An arginine on a strand of the target, flanked in sequence by a phenylalanine and a proline, offered a binder both a positive charge to pair with and a long side chain to lie against. The target was a ricin B lectin domain-containing protein from Nocardiopsis, possibly just one domain of it, and the binder was a 78-residue minibinder. All structures and outcomes described here were computed, and none came from an assay.

Target sequence: MFVSAAAACATAIGIMPAPSASASVVDIGESEYQIAFEKTGAKMTPWSGSTERTAIRVWPDDRAGMEWAVSRIGVNLGHTTYEIRNLRSDLCLQPMYGVTESGRRIEQAPCDERRTQRWHVEHVGGPAFQIIPLNNTYLAITPESPTATKSFLKLDYRNPIDPDYRWDFRPTIQPV

Starting binder: MTETYKIGIYTFTVTGDRELTKKEKKALEKVMKKAIKYLEKKFGEGEKEFWIDFDSSSNSFYVKFIVNNEFRPLRYKA

Backbone model:
């Protein structure tokens, strides 16, 4: 079995990593999800359950603002890109102030279809995905404190096997 | 906790935030059978691996499988 995508070179100036060429390209599918950090089970929610522009945290108990609509919004390099919209606030996931860089916190903000609100949701094995900003595919969403059940989120440099970047998309719809 | 089960040709990897009670283990058996029936009815015989996550805070089993390169998540109350 070949892993045909080379490991991303973190030292490369502005060079984006190639998308995975593995036969395991899996579409997340449009639906409504709770988005849980795999290591802790803590789920994405706006700070204090806010319906306004604010930072996003993971939180261990179910609460208002933990449901997200994942919708197809475009294609980048042959891979679907998604909008991730909070069902309580009707706001969209983006890097804080629309600035895509390492260490940048994650927020919900008015949906405007800008590139900063577009995400790759890339399957990385088992049931898990990484959430990768369109504007810099070297980065992905991770908690600032990946062992804590309460933490703000940030963008930081990823690789396909790092457990700190694995997200579990839990459906909110009962099967019929 | 992490447990592996096999029912016929299907393998289930079950994780949870704590050990399951006897009642929850009985519910899990029902959930695994429902997941198989759902897969077979909707898609015919397909992917043979399921992942199930038990979350005590939502009192739910989250069942996940992949068919035709699409992620298929289901939720069942424990």

That arginine, target R170, began in salt bridges with binder D53 and D55, with binder Y62 resting against it. Binder W51 covered target G126 and P127, while binder N69 and F71 made backbone hydrogen bonds with target D27. Each round mutated the incumbent, meaning the best binder so far, and only a winning round's mutations were carried forward.

## Round 1: Y38F+I66K

The predicted outcome of Y38F+I66K was a large loss of binding. Binder Y38, on helix 1, had grazed target P175, and I66, on strand 4, had packed against target V26 and H123. The mutant could not be placed reliably on the target. A charge in that partly nonpolar contact may have been costly, but its effect could not be separated from losing the tyrosine hydroxyl.

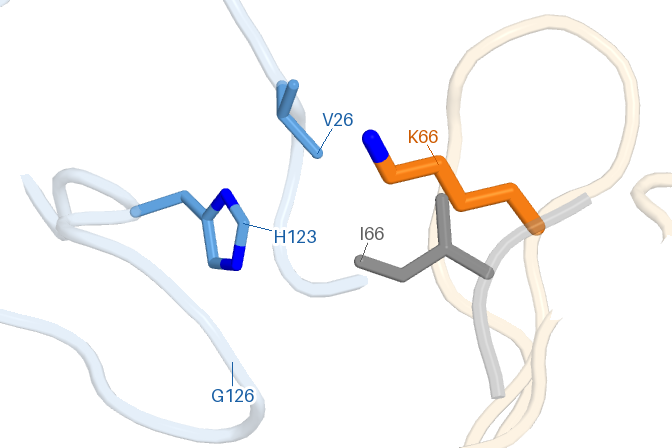
I66K is shown with the old side chain in gray, the new one in orange, and target V26, H123 and G126 in blue. Only one of the repeated predictions is pictured each time, with dashes for its possible hydrogen bonds; the discussion ignores those that don't recur across predictions.

## Round 2: F71I

With F71I, modelled binding weakened sharply. On binder strand 5, F71 had combined its backbone bond to target D27 with side-chain packing against target I28 and F129. The isoleucine variant had no dependable pose, suggesting that a smaller, branched side chain could not replace the ring in this design.

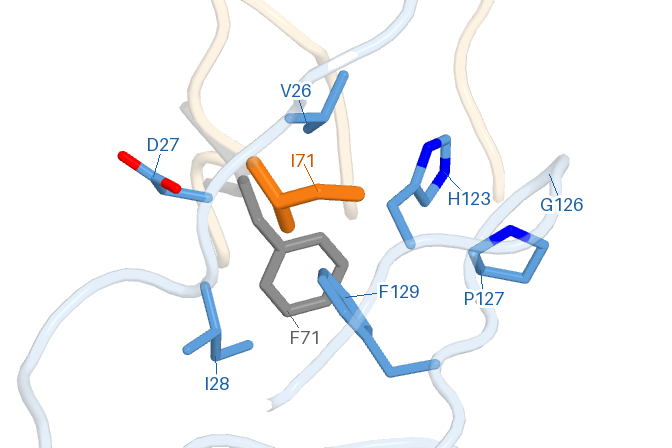
F71I is shown with target D27, I28, P127 and F129.

## Round 3: L74M

My read on L74M was a probable loss in predicted affinity. Binder L74, also on strand 5, had only brushed target P171 and P175, yet methionine left the binding mode uncertain. Such light contacts did not explain the loss. The starting design remained the incumbent.

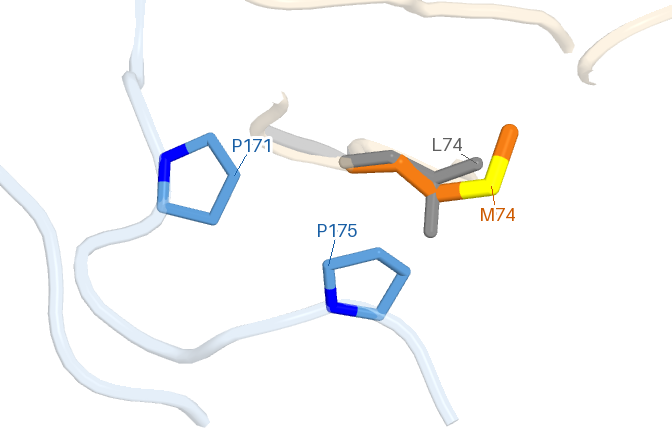
L74M is shown beside target P171 and P175.

## Round 4: P73A

As far as computed binding went, P73A was beneficial, and it entered the incumbent. Both residues packed against target P171, so no new contact accounted for the gain. Proline lacks an amide hydrogen and restricts the backbone, so alanine may simply have suited binder strand 5 better.

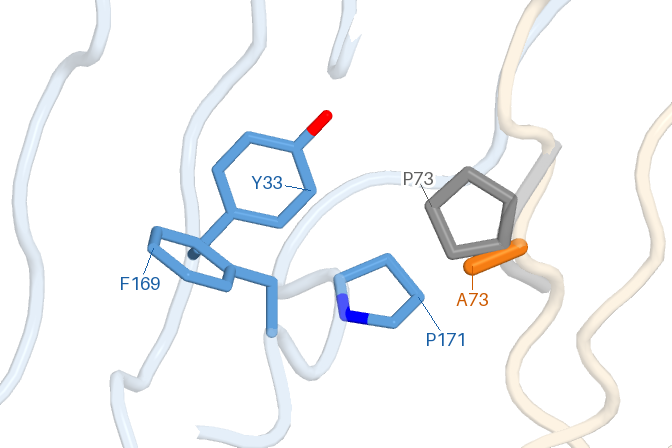
P73A is shown with target Y33, F169 and P171.

## Round 5: D17E

Predicted binding with D17E was likely equal to the incumbent's. This binder loop position made no lasting contact with the target as either residue, and the charge was unchanged, consistent with a neutral result. The mutation was not kept.

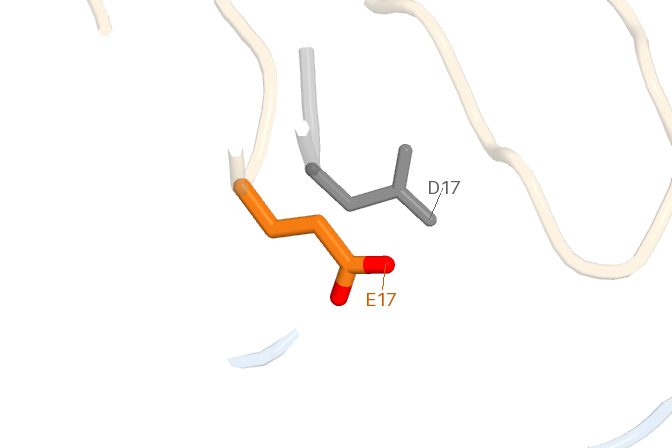
D17E is shown with no target residue near enough to draw.

## Round 6: W51M

The modelled interface after W51M was plausibly much less stable. Binder W51, on strand 3, had lain over target G126 and P127, and methionine gave no trustworthy pose. A glycine-proline loop offers exposed backbone and a small ring, a surface that a broad indole probably covered better than a thin, flexible chain could.

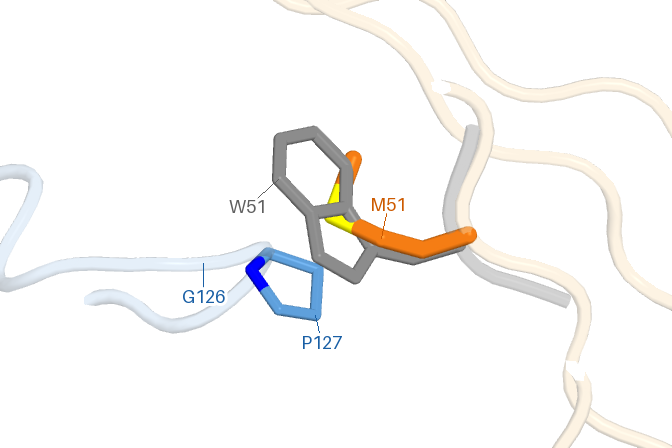
W51M is shown against target G126 and P127.

## Round 7: K48Q+E70L

The outcome of K48Q+E70L was a predicted gain in binding, and both mutations were kept. Binder position 48, on strand 3, had no stable target contact before or after. On strand 5, E70 had sat near the similarly charged target D27, which L70 touched only lightly. Binder F71 also gained packing against target F169. Relief of charge repulsion was the likeliest explanation, though neither mutation was tested alone.

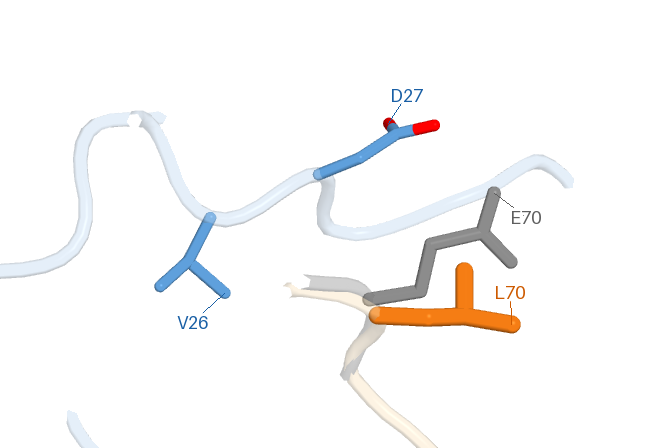
E70L is shown beside target V26 and D27.

## Round 8: S57Y

With S57Y, predicted binding improved, giving a new incumbent. In a binder loop, S57 had hydrogen-bonded to target K43. Tyrosine instead lay against target P60 and D61, and that broader contact apparently outweighed the lost bond.

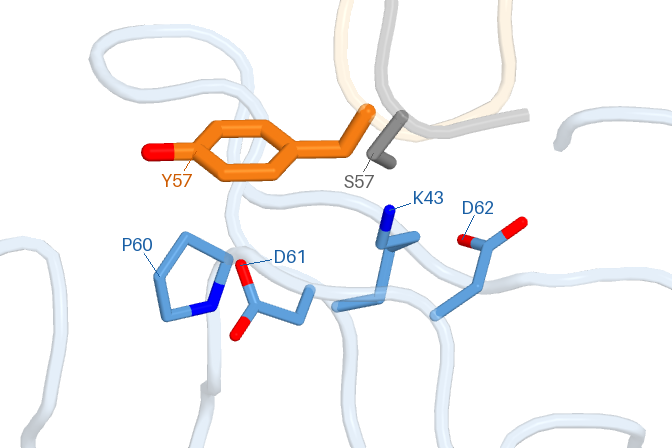
S57Y is shown with target K43, P60, D61 and D62.

## Round 9: R75A

I read R75A as a probable gain in computed affinity, and it was carried forward. Binder R75, on strand 5, had made a backbone hydrogen bond to target Q174, whereas alanine only skimmed target P171 and Q174. Binder L74 also lost its packing against Q174. These thinner contacts did not explain the improvement.

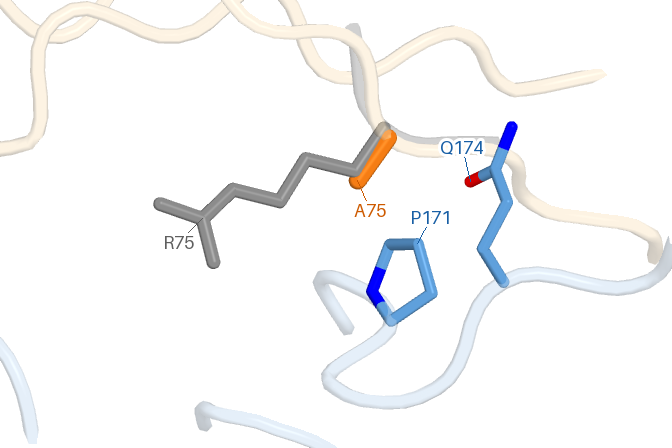
R75A is shown near target P171 and Q174.

## Round 10: F71I

For predicted binding, F71I was strongly detrimental in the updated incumbent. The phenylalanine had packed against target I28, Y33, F129 and F169. Isoleucine kept the backbone bond to target D27, still met I28 and F129, and added P127, but it no longer reached Y33 or F169.

Elsewhere, binder Y62 lost its packing with target P171, as did binder I66 with target H123. A new hydrogen bond from binder K64 to the backbone of target F169 was evidently too little compensation. The phenyl ring's reach toward the target's aromatic residues seemed to matter here.

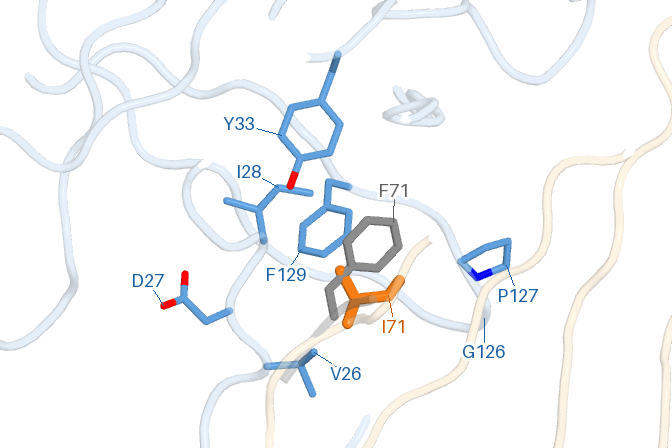
F71I is shown among target D27, I28, Y33, P127 and F129.

## Round 11: Y57S+K64S+A73P+A75R

Modelled binding with Y57S+K64S+A73P+A75R was likely far worse than the incumbent's. Three of these mutations reversed earlier gains. The fourth, K64S on binder strand 4, removed a salt bridge to target D168 and reduced the packing against target P127 to a light touch. Binder D55 also lost a salt bridge to target K43. R75 regained its backbone bond to target Q174, but with so much changing, no single mutation could be blamed.

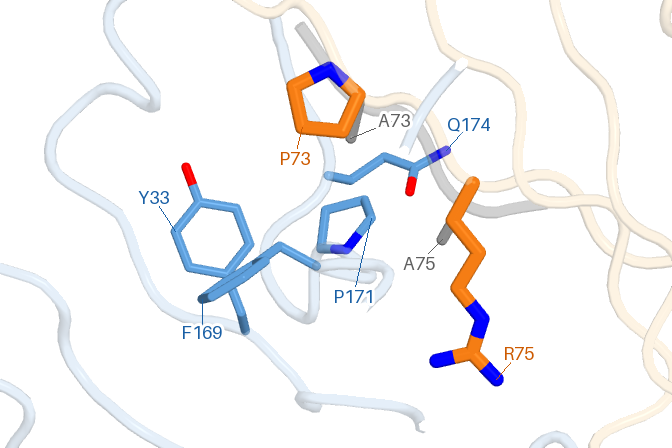
A73P and A75R are shown with target Y33, F169, P171 and Q174.

## Round 12: Y57S

The computed interface after Y57S alone was plausibly less stable, so Y57 stayed. Serine recovered its hydrogen bond to target K43 and gave up the packing against target P60 and D61. This mirrored round 8 and supported the same interpretation.

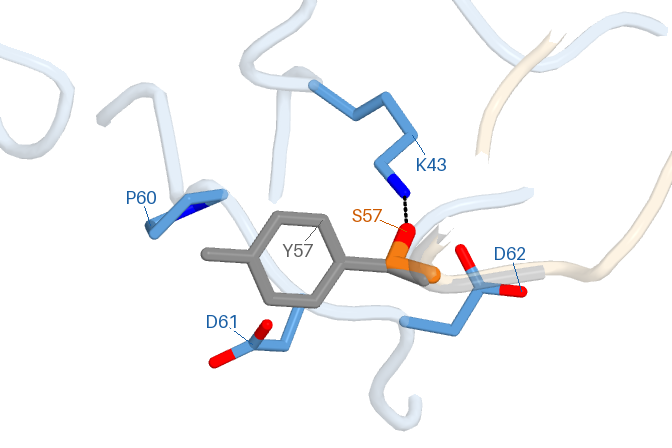
Y57S is shown beside target K43, P60, D61 and D62.

## Round 13: K25R+Y57S+K64W+F71I

The predicted outcome of K25R+Y57S+K64W+F71I was a gain in binding, and all four mutations entered the incumbent. Binder position 25, on helix 1, made no lasting target contact either way. S57 traded the tyrosine's packing for a hydrogen bond to the backbone of target P60, and I71 again gained target P127 while losing Y33 and F169.

Binder W64 gave up the lysine's salt bridge but spread across target P127, D168, F169 and R170, and it hydrogen-bonded to the F169 backbone. Binder D53 and D55 no longer sat close to the acidic target D168 and D62, respectively, although D55 lost its bridge to target K43.

Y57S and F71I had each lost alone against this same incumbent, so single results had not foretold the combination. The broad tryptophan contact was the most plausible compensation, but no variant isolated K64W.

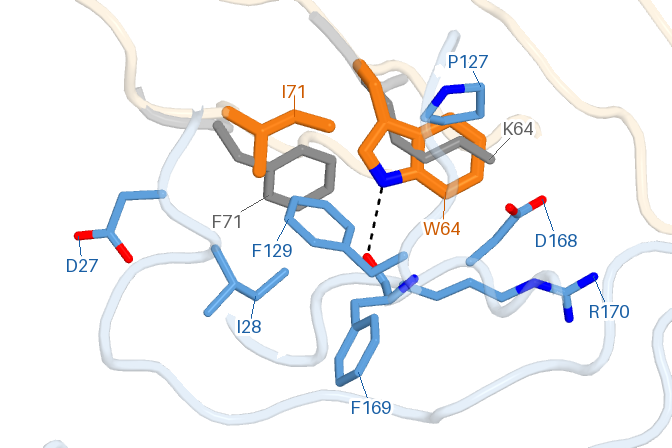
F71I and K64W are shown with target D27, I28, P127, F129, D168, F169 and R170.

## Round 14: W51Q+S57R+I66N+A73I

My read on W51Q+S57R+I66N+A73I was probably a large loss in modelled affinity. Binder Q51 let go of target G126 and P127, N66 scarcely reached target V26, and R57 bonded to the backbone of target T40 instead of P60. I73 added target Y33, F129 and F169 to its P171 contact, but the binder shifted and its D53 lost the salt bridge to target R170. Making two packing residues polar may have cost more than I73 supplied, or the bulkier I73 may itself have displaced the binder.

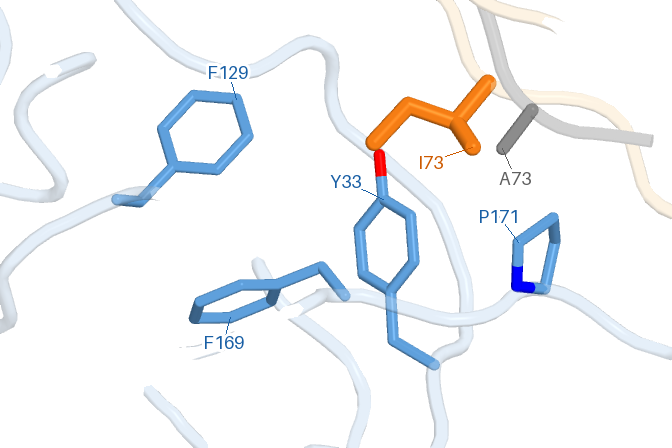
A73I is shown among target Y33, F129, F169 and P171.

## Round 15: Y62M

With Y62M, computed binding weakened greatly. On binder strand 4, methionine preserved the packing against target R170 and added P171, but binder D55 lost both its packing and its salt bridge with R170. The tyrosine ring may have held the arginine where the aspartate could reach it.

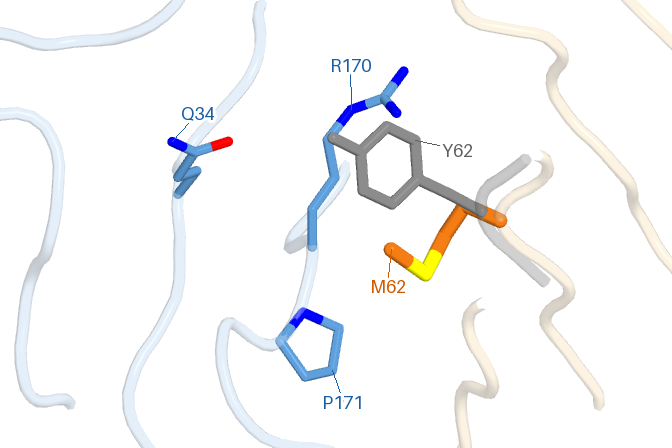
Y62M is shown with target Q34, R170 and P171.

## Round 16: Y38M+I71K

As far as predicted binding went, Y38M+I71K was highly detrimental. Binder Y38 had by then been resting on target P175, and I71 on target I28, P127 and F129. No reliable pose emerged for the mutant. Burying lysine in that hydrophobic patch was a likely penalty, though losing the ring at position 38 could also have contributed.

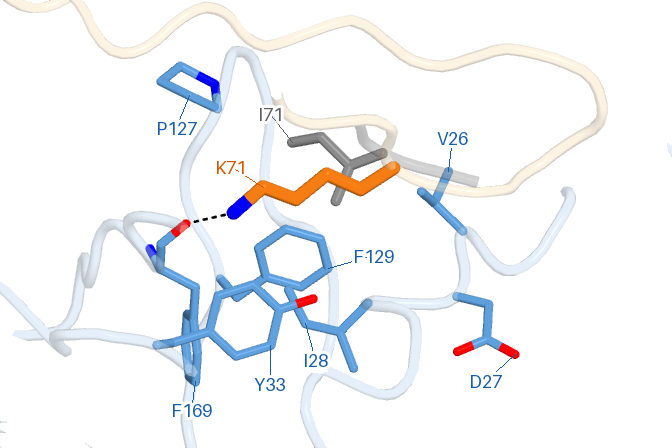
I71K is shown with target D27, I28, Y33, P127, F129 and F169.

## Round 17: Y62L

Expected binding with Y62L was likely far worse than the incumbent's. Where tyrosine had lain against target R170, leucine left the binder without a convincing placement. Hydrophobicity alone seemed insufficient, perhaps because an aromatic face can attract arginine's positive charge in a way that an aliphatic chain cannot.

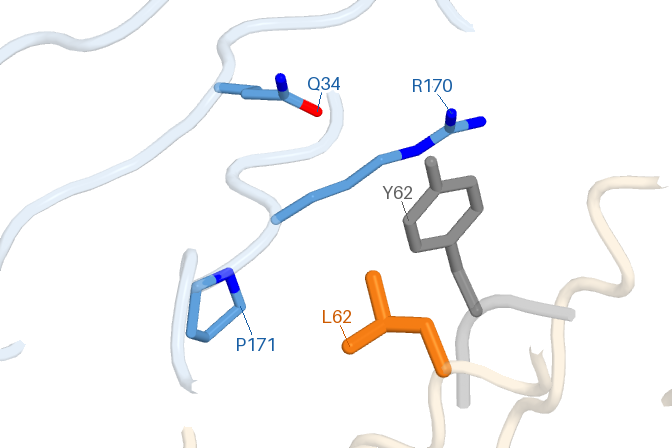
Y62L is shown beside target Q34, R170 and P171.

## Round 18: Y62Q

The predicted interface after Y62Q was plausibly much less stable. Glutamine still packed against target R170, so the contacts alone did not explain the drop. Together with methionine and leucine, it pointed to a need for tyrosine's ring, its hydroxyl, or both.

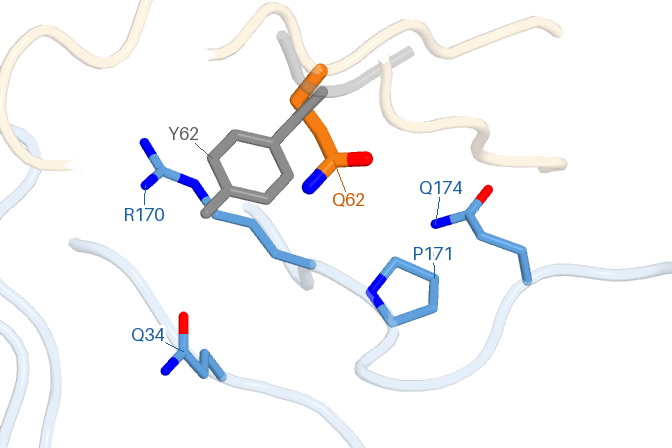
Y62Q is shown with target Q34, R170, P171 and Q174.

## What the predictions favored

The best design was the one from round 13, carrying K25R+K48Q+K64W+E70L+F71I+P73A+R75A, with position 57 back at serine. Its interface was modelled with confidence, and its predicted binding was far better than that of the start.

Final binder: MTETYKIGIYTFTVTGDRELTKKERKALEKVMKKAIKYLEKKFGEGEQEFWIDFDSSSNSFYVWFIVNNLIRALAYKA

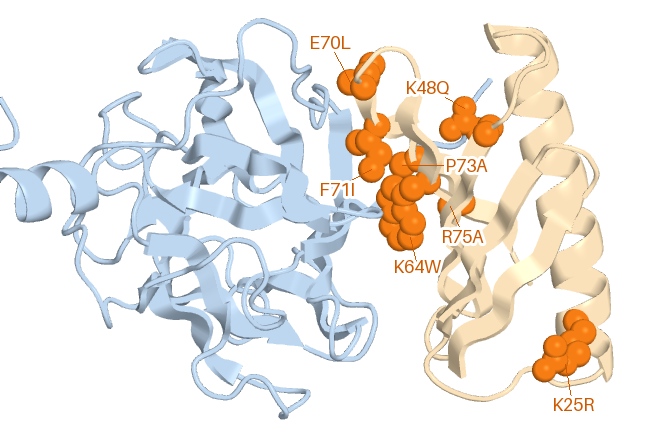
The whole final complex is shown with the target in pale blue, the binder in pale orange, and side chains that differ from the start as orange spheres.

The predictions favored a binder that surrounded target R170 with acidic side chains at 53 and 55, tyrosine at 62 and, in the best combination, tryptophan at 64. They also favored tryptophan at 51 over target G126 and P127. Binder positions 69 and 71 held target D27 through the backbone, and 71 needed a hydrophobic side chain for target I28 and F129. Phenylalanine was preferred there in single comparisons, and isoleucine succeeded only in the combination that included W64.

Around this core, the models preferred alanine at binder 73 and 75, while support for Y38, I66 and L70 came only from combined mutations. Tyrosine at 57 beat serine when compared alone but was never tried alongside W64.

The predictions argued against replacing the rings at binder 51 or 62 with nonaromatic side chains, and against proline at 73 or methionine at 74. Less directly, they disfavored polar or charged residues at 66, lysine at 71, and an acid at 70 beside target D27.